# Fitting a minibinder to a YwqK family antitoxin

The starting design is an 88-residue helical minibinder set against a bacterial YwqK family antitoxin.

Target: MVTNLKRPAIMKGYIFLAMLVLMSCGKEVIITEEEIKPDMYYVRNDVDPFTGTCKVVFSDTNLLKEKFQFRKGILEGEAAAYYHGGNLRWKGHYKNGSCAGKWEYWDQHGNKVIEANYSNDTLTGPYYSWYSNGLMKEKGQFCQNSRTGRWISYNETGQVISETIY

Starting design: DEEDESLVDSLFGIVAFRLTHALIDESRDPAKGLGVVGRIFKLMVEMRQTKDPARKREIFREIERLLSSSDSFSPSAVEELLDFARRL

Backbone model:
């Protein structure tokens, strides 16, 4: 023995880098988008829960790609992602590991596309979507992931094309 | 136990978050995906926390059902998410 986790030595560099990133209590950690792979999460049980901000950057520009906040290993606080050109892609909040409050999405040209509201990971409250020309595409409300109340859809010139009551 | 499996591993959370939000980014109809993304993320958290293999299989089938309930998700994003979930 002491074998150890040692034999995952080839993966050890990535695992230790990820562990160092995750062990930064109350700190900001920056990693490239290519340093995180799905199979790297199987790190040994000696990793302490992270509190702080994790930032993922594009490897070619070092500009921010994604941002997440954690509290004791749980998603908590602001989260955002950006397109390669620097425009915001989406942003929202987590509360105690769950999507909470308003979540907003944009296209790569900076046009808002979707605004939705969550409570405890379920869509609850106002919902809006837009065409790239800025005109409303659809609006309504959700209750626990189900459409409720009046829903209105529009065409690209702003004319109502559908109304549904749920 | 507060540092226990009840807490989402930060690396797991980062990967799971990226995989579920890729469904929205690559979707032909992001509006259909919004109600599903948060639920799939929570199911992956529960699947990682669960010790019972039968419960894990049940959760995996629910993830599959949610992904197939919409034909707007990119097949490659779905496959990548399912491969990740299968290892949980």
């Amino acid at each position: 023995m002491v074998t150890n986790l040692k034999r995952p030595a080839i993966m050890k560099g990535y695992i230790f880098l990820a562990m160092l990133v995750l062990m930064s209590c109350g700190k900001e950690v920056i990693i490239t988008e290519e340093e995180i792979k799905p199979d790297m999460y199987y790190v040994r049980n000696d990793v302490d829960p992270f509190t702080g901000t994790c930032k993922v950057v594009f490897s070619d520009t070092n500009l921010l790609k994604e941002k997440f906040q954690f509290r004791k290993g749980i998603l908590e606080g602001e989260a955002a992602a950006y397109y390669h050109g620097g425009n915001l892609r989406w942003k929202g909040h987590y509360k105690n590991g769950s999507c909470a409050g308003k979540w907003e999405y944009w296209d790569q040209h900076g046009n808002k596309v979707i605004e939705a509201n969550y409570s405890n990971d379920t869509l609850t409250g106002p919902y809006y979507s837009w065409y790239s020309n800025g005109l409303m595409k659809e609006k309504g409300q959700f209750c626990q992931n189900s459409r409720t109340g009046r829903w209105i859809s529009y065409n690209e010139t702003g004319q109502v094309i559908s109304e549904t009551i749920y | 136990d507060e540092e226990d499996e009840s807490l989402v591993d930060s690396l797991f959370g980062i990967v799971a978050f990226r995989l579920t939000h890729a469904l929205i980014d690559e979707s032909r109809d992001p509006a259909k995906g919004l109600g599903v993304v948060g639920r799939i993320f929570k199911l992956m958290v529960e699947m990682r926390q669960t010790k019972d293999p039968a419960r894990k299989r049940e959760i995996f089938r629910e993830i599959e059902r949610l992904l197939s309930s919409s034909d707007s998700f990119s097949p490659s994003a779905v496959e990548e998410l399912l491969d990740f979930a299968r290892r949980l």

Helix 1 lies across the target's strands, meeting F68, F70, W90 and W103. Helix 2 reaches target Y105, L123 and Y127, and helix 4 rests by target P38, Y41 and Y42. All structures and mutational effects here come from computer prediction, not measurement.

Mutations are always in the binder. Each mutant is built on and compared with the reference, the best design so far.

## The target's aromatic face

Binder A31 touches target Y127, and binder F41 touches target L75 and Y94. Say we engineer A31->Y and F41->E. Gain, loss, or no real change in binding?

Prediction: Loss. No reliable pose emerges, so neither mutation can be singled out.

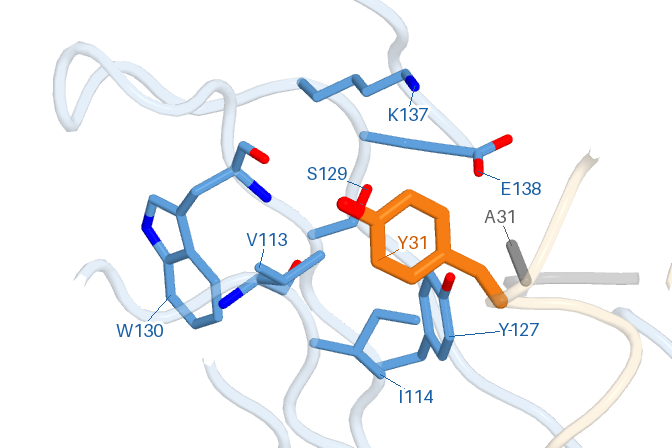
A31->Y near target I114 and Y127, with the old side chain gray, the new one orange and target residues blue. In every panel, a dashed line is a polar contact in that particular model; only those that persist from model to model count as bonds in the text.

Binder F17 sits against target F68, W90, Y94 and W103. How would you characterise the effect of F17->S on binding?

Prediction: Strongly favourable, and this mutant becomes the reference. S17 keeps the contact with target F68 and hydrogen-bonds to target Y94 as the pose shifts. A small side chain probably lets the helix settle among the rings.

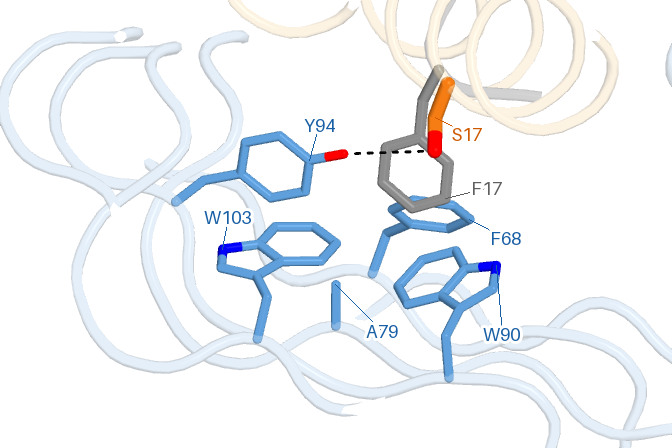
F17->S with target F68, W90, Y94 and W103.

Binder R18 touches target I36 and forms a salt bridge with E66, close to the like-charged K65. What does R18->L do to affinity?

Prediction: Lowers it. The binder adopts a different pose, with L18 making no lasting contact. The salt bridge apparently outweighs the nearby repulsion.

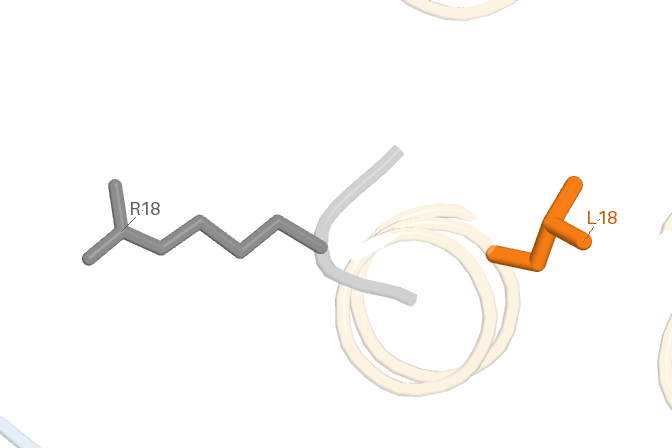
R18->L, with no target residue close enough to draw.

Binder S17 meets target F68 and Y94, A31 meets target Y127 and F142, and F41 meets target L75 and Y94. Do S17->Q, A31->L and F41->M strengthen binding?

Prediction: No, it gets much weaker. L31 keeps the same partners, M41 only grazes the target, and Q17 loses the hydrogen bond to target Y94. Renewed crowding at 17 is plausible, but the mutations are not tested separately.

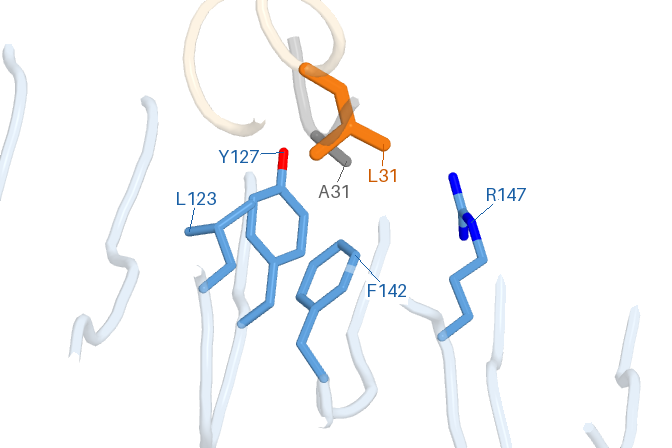
A31->L with target L123, Y127, F142 and R147.

## The edges of the interface

Binder F84 and R87 both touch target Y42, with R87 hydrogen-bonding to it and also reaching target D39. Suppose F84->I and R87->W are introduced. What happens to binding?

Prediction: It probably weakens. The pose shifts, I84 meets target P38, and W87 hardly reaches the target. Losing the arginine's polar contacts may contribute.

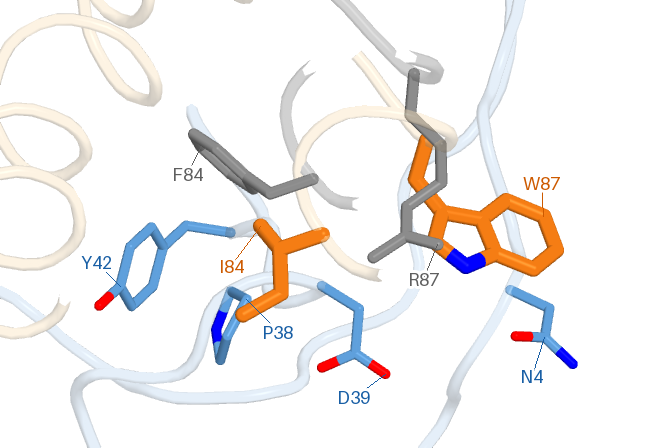
F84->I and R87->W with target P38, D39 and Y42.

Binder S6 hydrogen-bonds to the backbone of target D48 and F50. Say we engineer S6->Q. Gain, loss, or no real change?

Prediction: Loss. Q6 keeps the bond to target D48 and touches V47, but gives up the bond to F50. The longer side chain may fit this loop less comfortably.

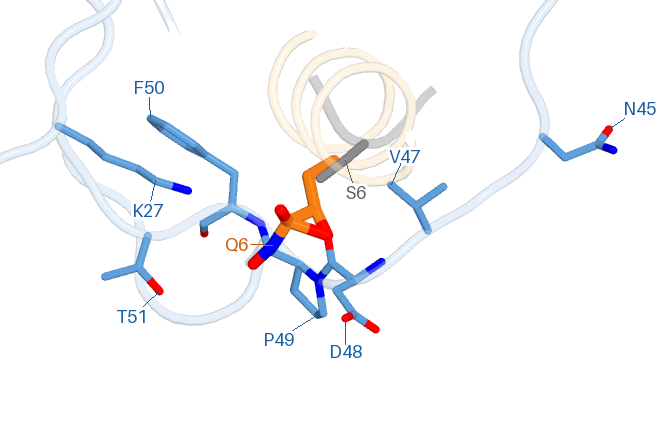
S6->Q with target V47, D48 and F50.

The reference retains S6 and its backbone partners, while binder V45 only brushes target G97. Characterise the effect of S6->G with V45->R.

Prediction: Favourable, and both are carried forward. The pose shifts and G6 has no stable partner, so the serine's bonds are dispensable here. R45 hydrogen-bonds to target S98 and the G97 backbone and forms a salt bridge with target D121, which binder R39 releases. These new bonds likely account for the gain.

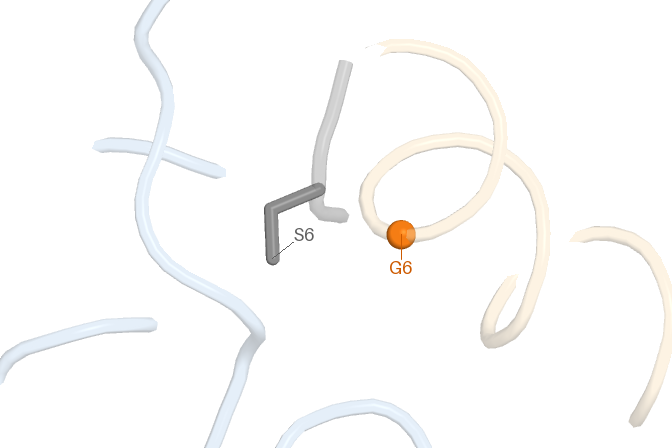
S6->G, with no target residue close enough to draw.

## Helix 2 and the N-terminal region

Binder P30 rests on target I114. What does P30->H do to affinity?

Prediction: Lowers it. H30 still touches target I114, so the contacts offer no explanation. Proline's rigidity may suit the start of helix 2.

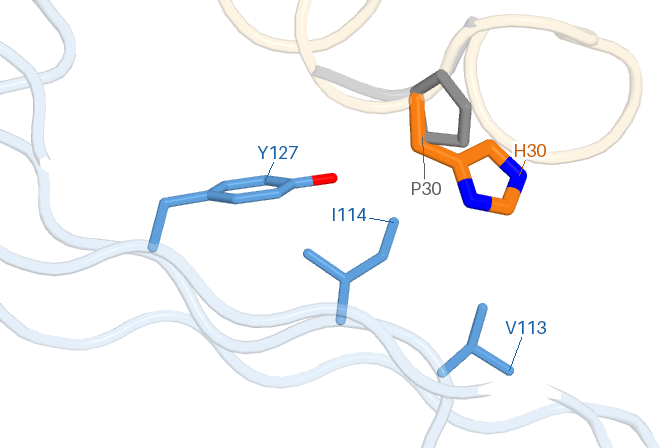
P30->H with target V113, I114 and Y127.

Binder D9 grazes target G73, and I14 nestles among target I36, C54, V56, F68 and F70. Binder L34 lies against target Y105, L123 and Y127, with a backbone hydrogen bond to Y118. Do D9->R, I14->Y and L34->W strengthen binding?

Prediction: No, it gets far weaker, and no dependable pose is found. Large rings may overfill one or both hydrophobic sites, though the new charge could also matter.

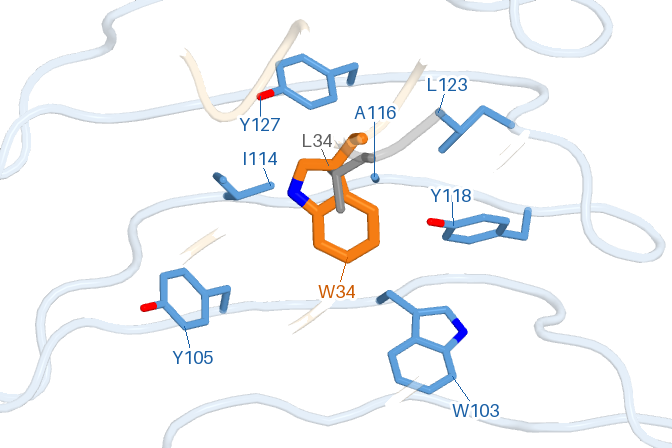
L34->W with target Y105, Y118, L123 and Y127.

Next to binder L34 in that hydrophobic site, G35 skims target L123 and N145. Binder R87 touches target D39 and hydrogen-bonds to the P38 backbone. Suppose L34->D, G35->A and R87->E are introduced. What happens to binding?

Prediction: It probably weakens sharply. The binder has no convincing placement. Burying an aspartate and placing a glutamate beside target D39 are both plausible costs.

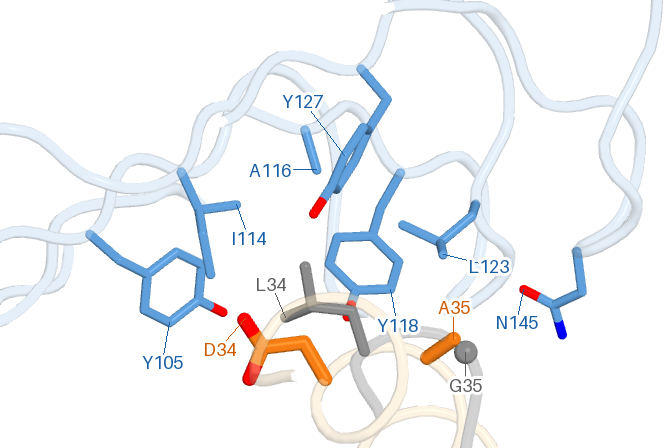
L34->D and G35->A with target Y105, L123, Y127 and N145.

Binder E3 lightly touches target N45, and binder L7 contacts target L17. Say we engineer E3->I and L7->M. Gain, loss, or no real change?

Prediction: A large loss. I3 settles on target Y42 and R44, while M7 just brushes target G73. The pose shifts and binder I14 leaves target C54 and F70, so the new terminal contacts may pull helix 1 off its seat.

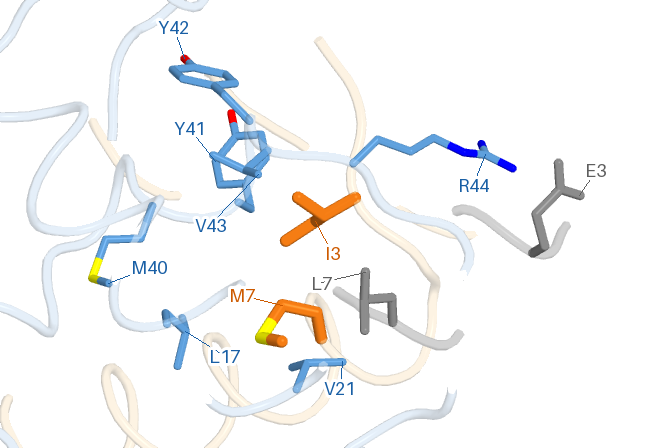
E3->I and L7->M with target L17, Y42 and R44.

Binder D25 forms a salt bridge with target R89, G35 skims target L123 and N145, and F41 lies on target Y94 and C99. Characterise the effect of D25->E, G35->K and F41->R.

Prediction: Favourable, and all three join the reference. E25 keeps the salt bridge and reaches target Y105, while K35 rests on target N145. R41 retains the ring's partners, adding a salt bridge to target D121 and a hydrogen bond to the G97 backbone. Charge complementarity probably helps, though the credit cannot be divided.

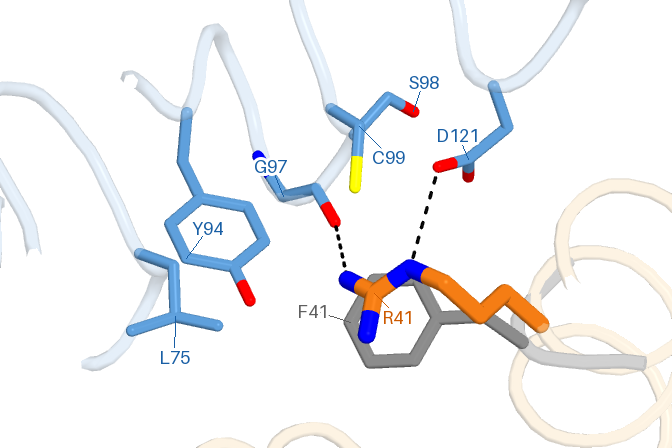
F41->R with target Y94, G97, C99 and D121.

## Along helix 1

Binder D4 touches target N45, D9 grazes target G73, and S10 lies on target F70. What do D4->L, D9->S and S10->V do to affinity?

Prediction: They leave it about the same, and the reference stands. S9 hydrogen-bonds to the target's G73 backbone and V10 adds target F50. L4 loses its hold and binder L11 leaves target I36, so gains and losses may cancel.

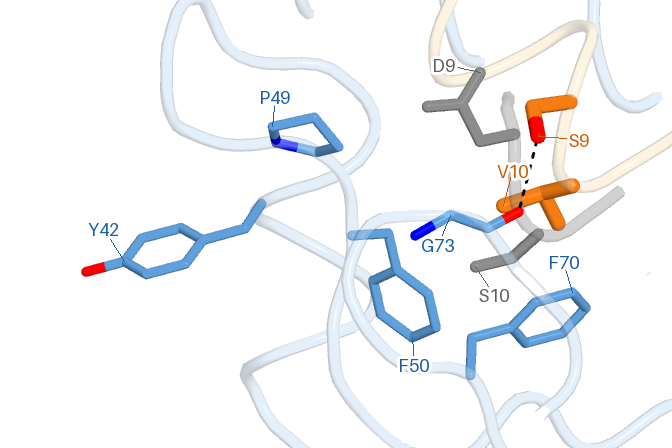
D9->S and S10->V with target F50, F70 and G73.

Binder L7 now has no consistent partner, V15 brushes target I36 and M40, and V37 brushes target Y118. Do L7->M, V15->I and V37->A strengthen binding?

Prediction: Yes, and this mutant becomes the reference. M7 lies on target Y42 and I15 on target I36 and P38, plausibly improving hydrophobic packing. A37 falls out of contact, and binder R41 trades its hydrogen bond to target G97 for one to Y118. L7->M also appears in the weaker mutant with E3->I, so its context seems to matter.

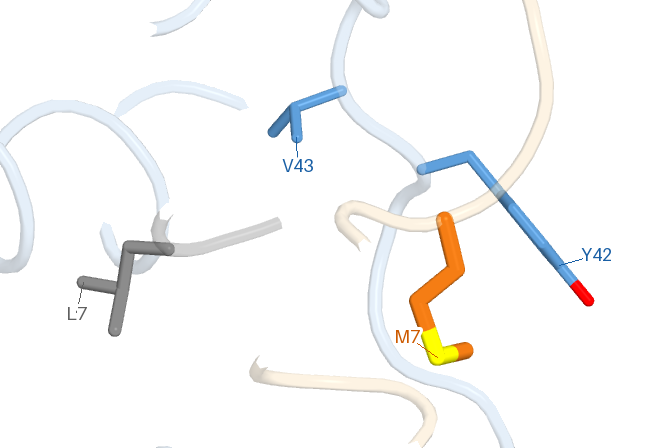
L7->M with target Y42 and V43.

Binder V8 only just reaches target R44, and I15 sits on target I36 and P38. Suppose V8->A and I15->Y are introduced. What happens to binding?

Prediction: Probably little change, so neither is kept. A8 makes no regular contact. Y15 adds target K37 and a hydrogen bond to the I36 backbone, perhaps offset by binder L19 leaving target P38 and binder R87 leaving target D39.

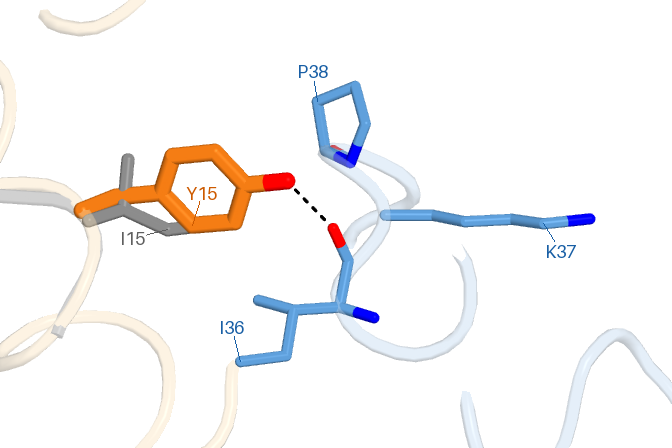
I15->Y with target I36, K37 and P38.

## What this target wants

The best design carries S6->G, L7->M, V15->I, F17->S, D25->E, G35->K, V37->A, F41->R and V45->R. It is predicted to bind far better than the start, with a confidently modelled interface.

Final design: DEEDEGMVDSLFGIIASRLTHALIEESRDPAKGLKVAGRIRKLMREMRQTKDPARKREIFREIERLLSSSDSFSPSAVEELLDFARRL

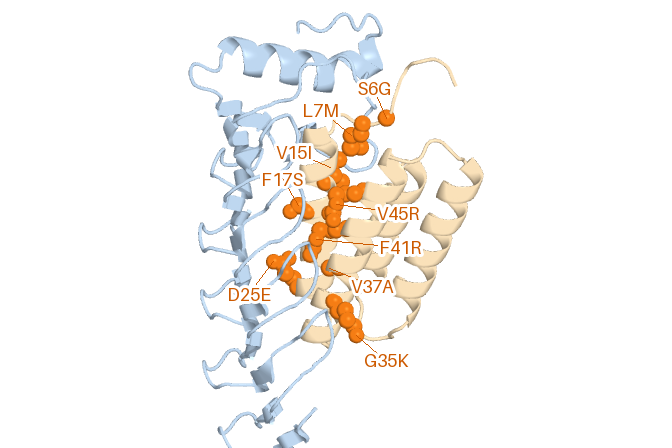
The whole final complex, with the target pale blue, the binder pale orange and side chains that differ from the start as orange spheres.

The predictions favor aliphatic side chains at binder position 14, against target I36, F68 and F70, and at 34, against target Y105, L123 and Y127. Position 15 accepts isoleucine or tyrosine. At 17 they favor a small hydrogen-bonding residue facing target Y94, the clearest gain from a single mutation, with binder H21 nearby against target W90, W103 and Y105.

Around this core they favor complementary charges: binder R18 for target E66, an acid at 25 for target R89, and arginines at 41 and 45 for target D121. Binder P30 and R87 look worth keeping.

They disfavor leucine at 18, glutamine at 6 and histidine at 30. On the less certain evidence of combined mutations, they also argue against bulk at 14, 17, 31 and 34, acids at 34, 41 and 87, and a hydrophobic residue at 3.